A lysine on one strand of the target, an ASCH domain protein from Bacilli, lay within reach of both chains of the starting antibody Fv. VL paired with its charged tip while VH hydrogen-bonded to its backbone.

Target sequence: MNERKTHELKILPEYFTAVASGIKRFEIRKNDRGYNVGDILRLNEYENGKYTGNVHVVEITYITDYAQQDNFVVLGIK

Starting Fv: VH: EVQLVQSGAEVKKPGESLKISCKGSGYTFTKYYIGWVRQMPGKGLEWMGDIYIEYSSKYYSEKFKVQVTISADKSISTAYLQWSSLKASDTAMYYCARQTLFDSKPFAYWGQGTLVTVSS VL: DIVMTQTPLSLSVTPGQPASISCRSSQSLVDVLGINELHWYLQKPGQSPQLLIYEAKYRFEGVPDRFSGSGSGTDFTLKISRVEAEDVGVYYCMQSVDRPYTFGQGTKVEIK

That lysine was target K10. Numbering here is sequential along each chain and follows no antibody scheme. Binder residues carry a VH or VL label, and all others belong to the target. Every complex was a prediction, and effects on binding were read from its computed interface score rather than measured.

Each round altered the baseline, meaning the best design up to that point.

## Round 1: VH 102 and 103

VH F102→Y and VH D103→N, neighbours in CDR-H3, together scored below the starting baseline. VH F102 had rested against target E8. VH D103 had lain along L9 and K10, hydrogen-bonded to the K10 backbone and formed a salt bridge with R33.

The variant could not be placed reliably on the target, so its contacts were unknown. Asparagine keeps the shape of aspartate without the charge, which suggested that losing the R33 pairing was costly, although the added hydroxyl at VH 102 may also have mattered.

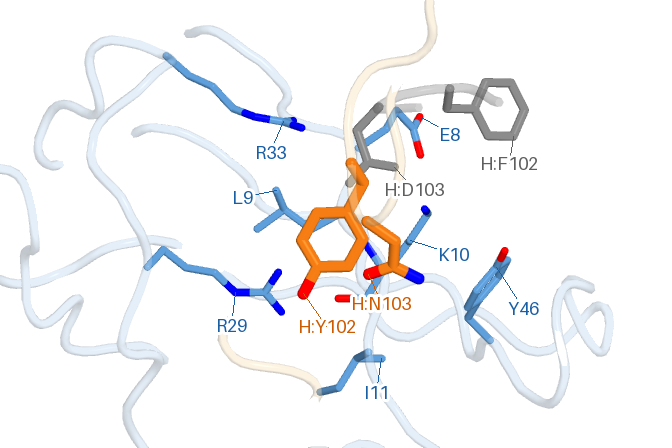
VH F102→Y and VH D103→N overlaid on the baseline pose near target E8, K10 and R33, with old side chains gray, new ones orange and target residues blue. Dashes in these pictures mark polar contacts in a single prediction; only those that persist from model to model count as bonds in the text.

## Round 2: VH 103 and VL 98

Combining VH D103→G with VL D98→E was expected to hurt binding. VL D98, in CDR-L3, had made a salt bridge with target K30. Glutamate kept that charge on a longer arm, whereas glycine removed the VH side chain that had reached R33. No dependable arrangement of the complex emerged, and this round could not separate the two effects.

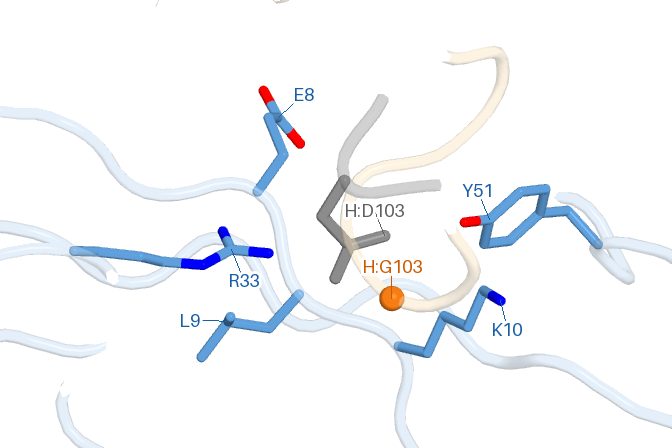
VH D103→G superimposed on the baseline pose, beside target L9, K10 and R33.

## Round 3: VL 98

On its own, VL D98→Y scored below the baseline. A bulky neutral ring replaced the carboxylate that had faced target K30. The model was too uncertain to show where the ring went, but the likely cost was the loss of a charge partner for that lysine.

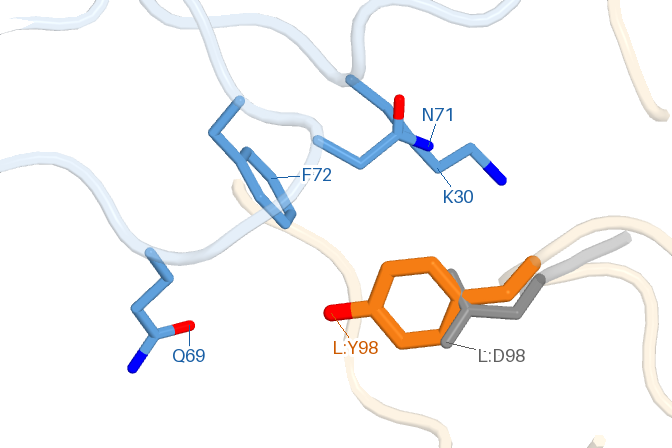
VL D98→Y with target K30, Q69, N71 and F72.

## Round 4: Glycine at VH 103

VH D103→G, now tried alone, came in below the baseline, again without a trustworthy pose. This change was therefore enough to lower the score with VL untouched. Glycine offers nothing to pair with target R33, and its flexibility may also have loosened the loop beside L9 and K10.

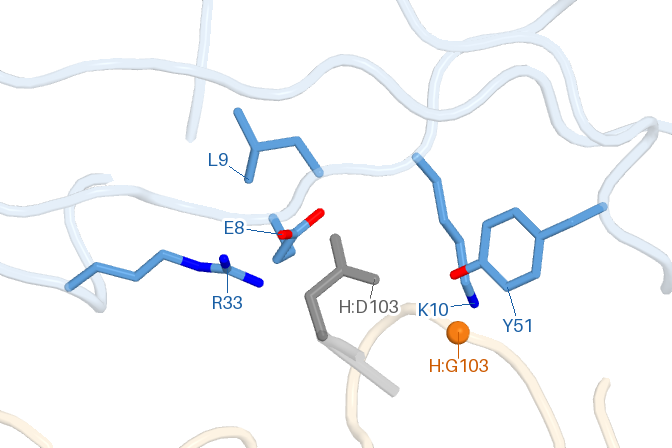
VH D103→G laid onto the baseline pose among target E8, L9, K10, R33 and Y51.

## Round 5: Tryptophan at VH 103

The prediction for VH D103→W was that it would hurt. Tryptophan offered far more surface than aspartate, but no negative charge for target R33. With the Fv's placement unresolved, crowding against L9 and K10 remained a possible further cause.

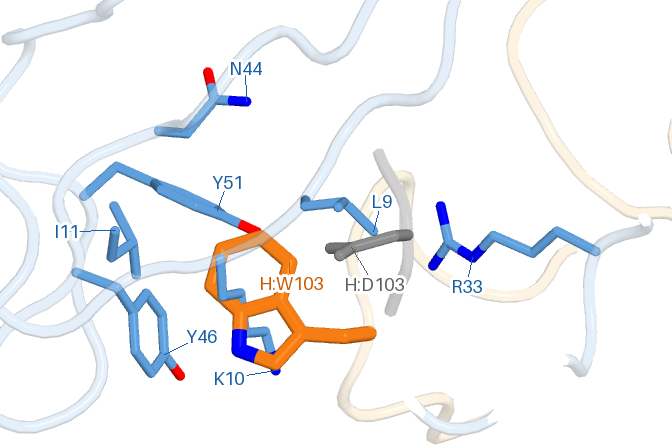
VH D103→W in the baseline pose, with target K10, R33, Y46 and Y51.

## Round 6: Glutamate at VH 103

Lengthening the acid with VH D103→E gave a score below the baseline. The charge was preserved, yet no reliable complex was predicted. Geometry therefore seemed to matter too: the shorter aspartate may have had just the reach to engage both the target's K10 backbone and R33.

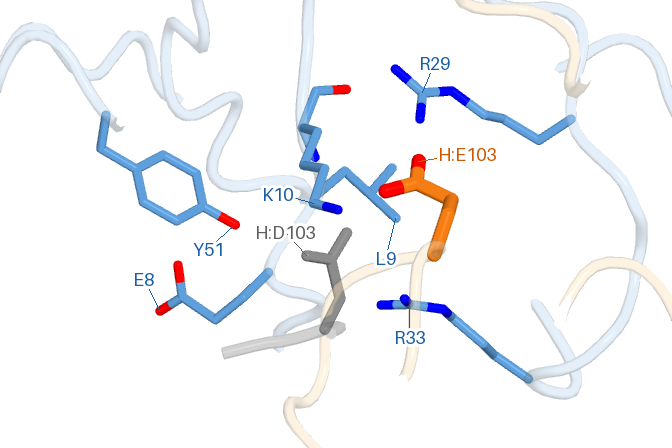
VH D103→E overlaid on the baseline pose next to target K10, R29 and R33.

## Round 7: VH 103 and VL 98 revisited

VH D103→G paired with VL D98→Q also scored below the baseline, which was still the starting design. The acidic partners of target R33 and K30 were both gone, and the binding mode was uncertain. Since the glycine had already scored lower alone, little could be concluded about the glutamine.

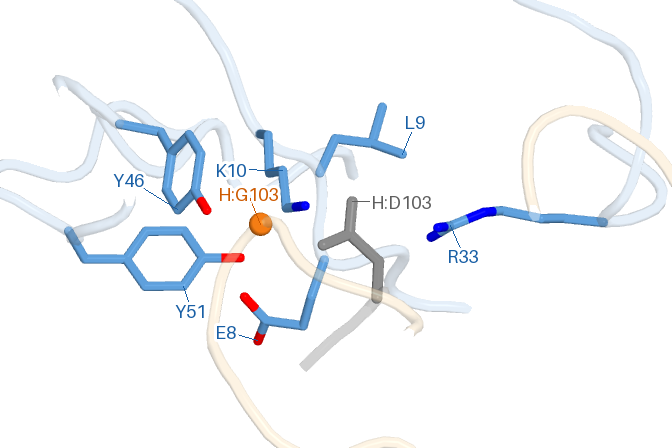
VH D103→G placed on the baseline pose, with target K10, R33, Y46 and Y51.

## Round 8: VH 57 and VL 32

With VH S57→D and VL V32→A, the design scored far above the baseline. In CDR-H2, VH S57 had only grazed target K5, and the aspartate now formed a salt bridge with it. In CDR-L1, VL V32 had leaned on F72, while the smaller alanine merely brushed I28 and F72. Elsewhere, VL E37 gained a salt bridge to K10, and VH Y59 lost its hydrogen bond to the R33 backbone.

The new pairings with target lysines were a plausible source of the gain, but neither change was tested alone. Both were carried into the new baseline.

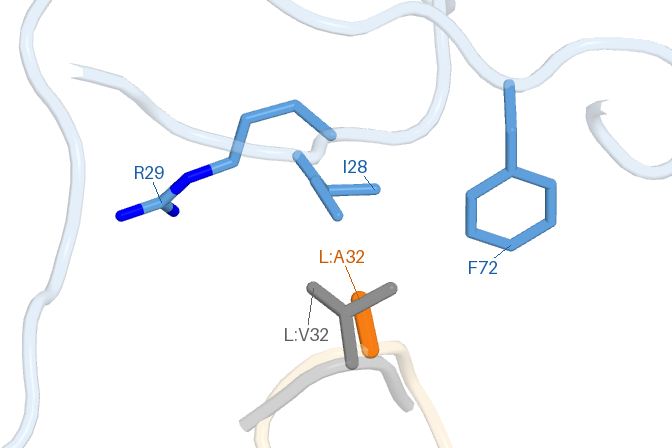
VL V32→A beside target I28, R29 and F72.

## Round 9: VH 102, VL 33 and VL 55

Together, VH F102→Q, VL L33→D and VL E55→M were expected to hurt badly. VH F102 had been in contact with target E8 and Y51, and VL L33 with K10 and L12. VL E55, in CDR-L2, had paired with the charge of K10 while lying against Y46 and hydrogen-bonding to it.

The variant had no credible pose. Losing nonpolar surface and an established salt bridge could account for that. The new acid at VL 33, though at a position next to K10, did not rescue the combination.

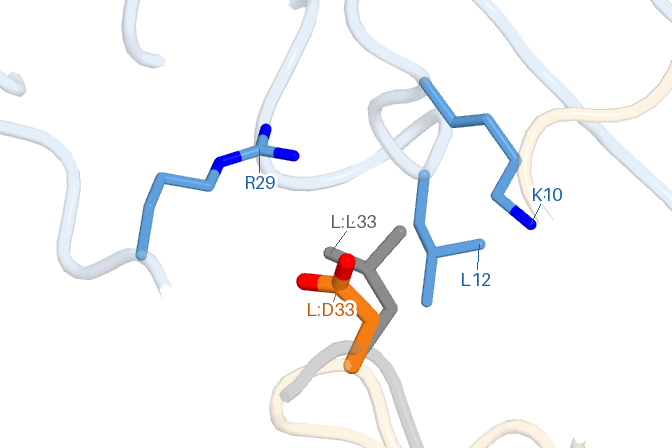
VL L33→D superimposed on the baseline pose near target K10, L12 and R29.

## Round 10: VH 53, VH 102 and VL 32

VH I53→P, VH F102→P and the reversion VL A32→V lifted the score above the baseline. VH P102 kept the contact with target E8, and a hydrogen bond from its backbone to Y51 replaced the phenyl ring's packing there. VL V32 only skimmed I28, R29 and F72, much as alanine had skimmed I28 and F72. Neither residue at VH 53 made lasting contact with the target.

Proline restricts the backbone and may have steadied either loop, but the contacts did not establish which change mattered. All three were kept.

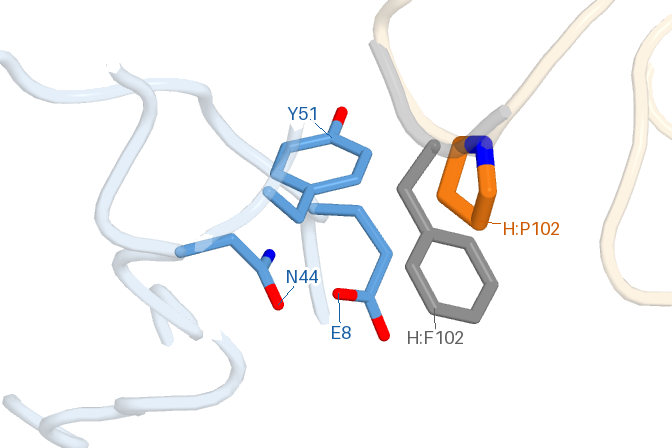
VH F102→P with target E8, N44 and Y51.

## Round 11: VH 55, VH 102 and VL 54

A variant carrying VH Y55→Q, VH P102→N and VL Y54→H fell far below the baseline. VH Q55 preserved the tyrosine's contact with target K5 and its hydrogen bond to the T6 backbone, but no longer lay against E3. VH N102 stayed on E8, trading the backbone hydrogen bond with Y51 for a hydrogen bond to R33. In the framework, VL H54 still touched G49 but lost the bond to its backbone.

The unchanged VH D103 also lost its E8 contact and the hydrogen bond from its own backbone to K10. This hinted that CDR-H3 had shifted, although the drop could not be assigned to any one change.

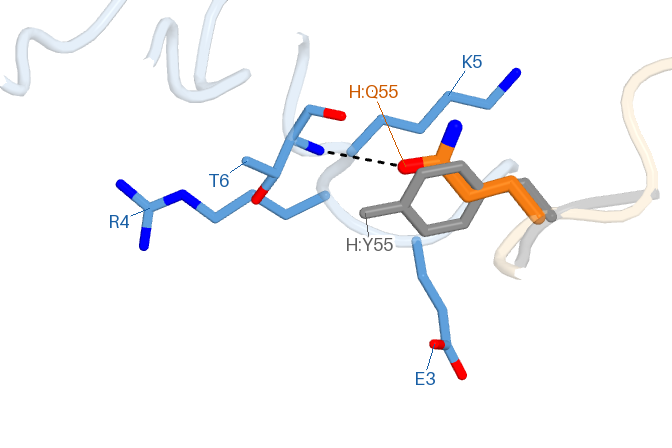
VH Y55→Q alongside target E3, R4, K5 and T6.

## Round 12: VH 104

The single change VH S104→I was expected to help, and it entered the baseline. Serine had made only glancing contact with target K10, Y46 and Y51, whereas isoleucine settled against both tyrosines. A branched hydrocarbon suits aromatic rings, and covering them probably outweighed the accompanying loss of contact between VH D103 and E8.

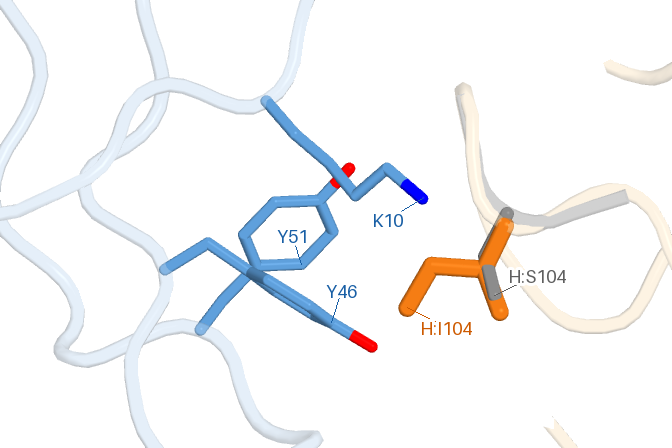
VH S104→I next to target K10, Y46 and Y51.

## Round 13: VL 54 and 97

VL Y54→W with VL V97→E scored about level with the baseline. The tryptophan stayed against target G49 but hydrogen-bonded to Y46 instead of the G49 backbone, which VL Y58 now engaged. VL E97 retained the backbone hydrogen bond to K30 and added a salt bridge, while VL D98 lost its packing against that lysine. Gains and losses may have cancelled, and neither change was adopted.

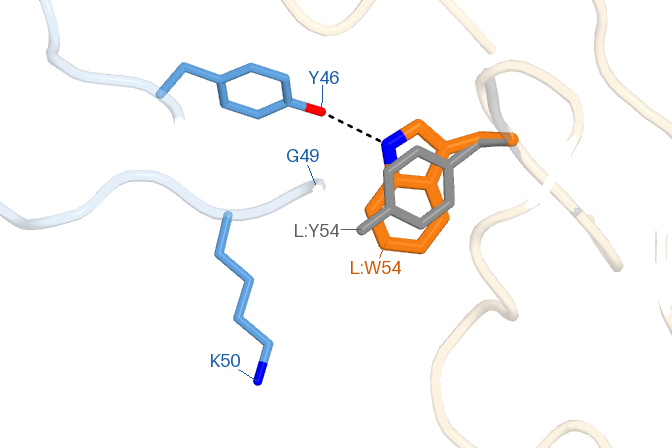
VL Y54→W with target Y46, G49 and K50.

## Round 14: VH 55 and 103

VH Y55→I and VH D103→L put the score far below the baseline and left the complex poorly defined. The tyrosine had hydrogen-bonded to the target's T6 backbone, and the aspartate had engaged the K10 backbone and R33. Hydrocarbon side chains can make none of those polar contacts, which was the likely explanation.

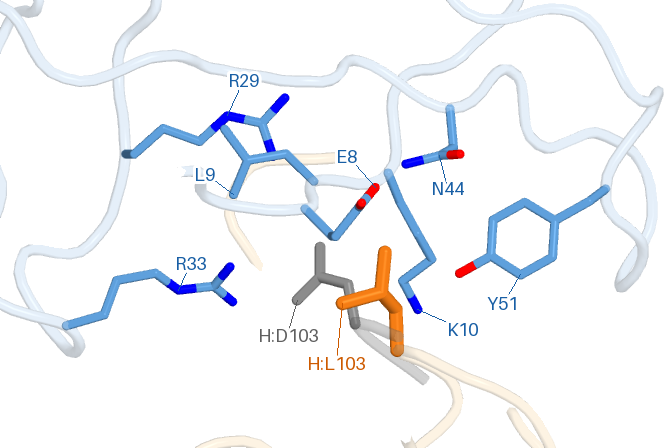
VH D103→L among target E8, L9, K10 and R33.

## Round 15: VH 55, VH 57 and VL 58

The set of VH Y55→W, VH D57→K and VL Y58→S was predicted to hurt greatly. VH W55 lay against target K5 and H7 but lacked the hydrogen bond to T6. VH K57 gave up the K5 salt bridge and found no stable partner, perhaps because the like charges repelled. VL S58 scarcely reached N48 and G49, the loop residues that the tyrosine had covered.

Farther away, VL D98 lost its packing against K30. VH Y59 gained a hydrogen bond to the D32 backbone and VH K105 no longer sat near the like charge of R33, but these shifts evidently did not compensate.

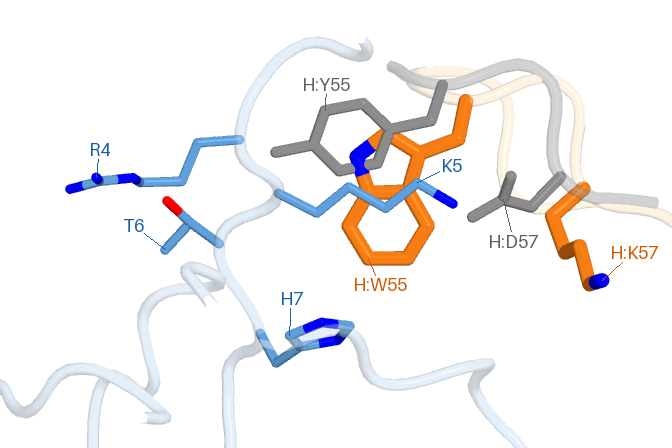
VH Y55→W and VH D57→K beside target R4, K5, T6 and H7.

## Round 16: VH 101, 103 and 104

Shortening side chains in CDR-H3 through VH L101→S, VH D103→G and VH I104→V yielded a score below the baseline. VH S101 hardly reached target Y51, where leucine had rested. VH G103 lost the K10 hydrogen bonds and the R33 salt bridge. VH V104 still met Y46 and Y51 and added K10, and VH K105 was again clear of R33. The losses at VH 103 fitted round 4, although the other changes may have contributed.

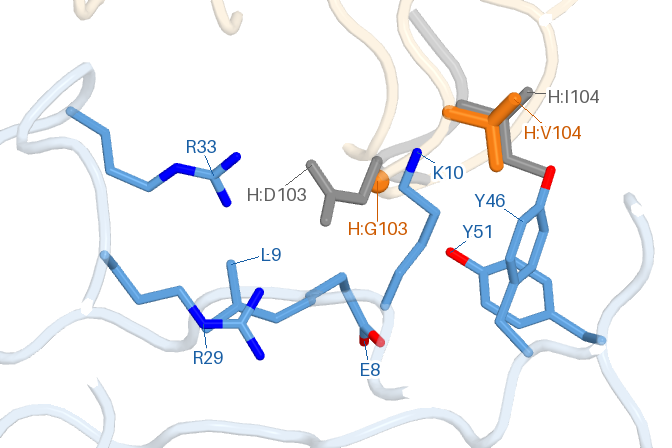
VH D103→G and VH I104→V with target K10, R33, Y46 and Y51.

## The best design and what the predictions favored

The round 12 design ranked highest and scored far above the start. It carried VH I53→P, VH S57→D, VH F102→P and VH S104→I, with VL back at its starting sequence, and its interface was predicted with confidence.

Final Fv: VH: EVQLVQSGAEVKKPGESLKISCKGSGYTFTKYYIGWVRQMPGKGLEWMGDIYPEYSDKYYSEKFKVQVTISADKSISTAYLQWSSLKASDTAMYYCARQTLPDIKPFAYWGQGTLVTVSS VL: DIVMTQTPLSLSVTPGQPASISCRSSQSLVDVLGINELHWYLQKPGQSPQLLIYEAKYRFEGVPDRFSGSGSGTDFTLKISRVEAEDVGVYYCMQSVDRPYTFGQGTKVEIK

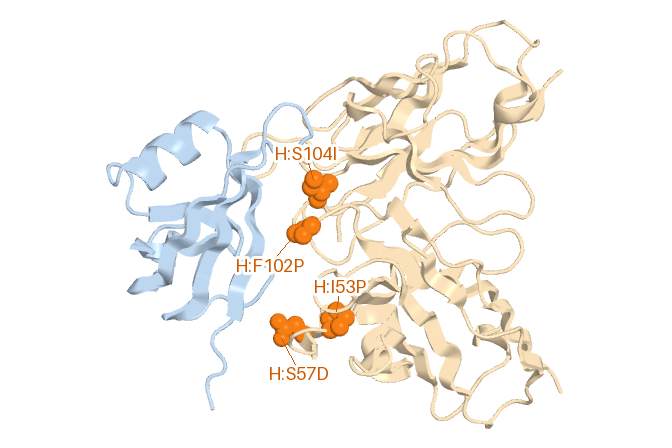
The whole final complex, with the target pale blue, the binder pale orange and side chains that differ from the start shown as orange spheres.

The predictions favored well-placed acids facing the target's basic residues. The clearest case was aspartate at VH 103, between the K10 backbone and R33, where even glutamate scored lower. VL D98 paired with K30, VH D57 with K5, and VL E37 and VL E55 with K10.

Around those charges, the models favored nonpolar cover for target Y46 and Y51, shown most directly by isoleucine at VH 104, with VH L101 and VL I35 alongside. Support for proline at VH 102, leucine at VL 33 and tyrosines at VH 55 and VL 58 came only from combined changes and was less certain. The same held for a large aromatic residue at VL 54, against G49.

The changes to avoid, by these predictions, were replacing VH D103, removing or reversing the acids opposite target lysines, and trimming the side chains that covered Y51 or the loop at N48 and G49.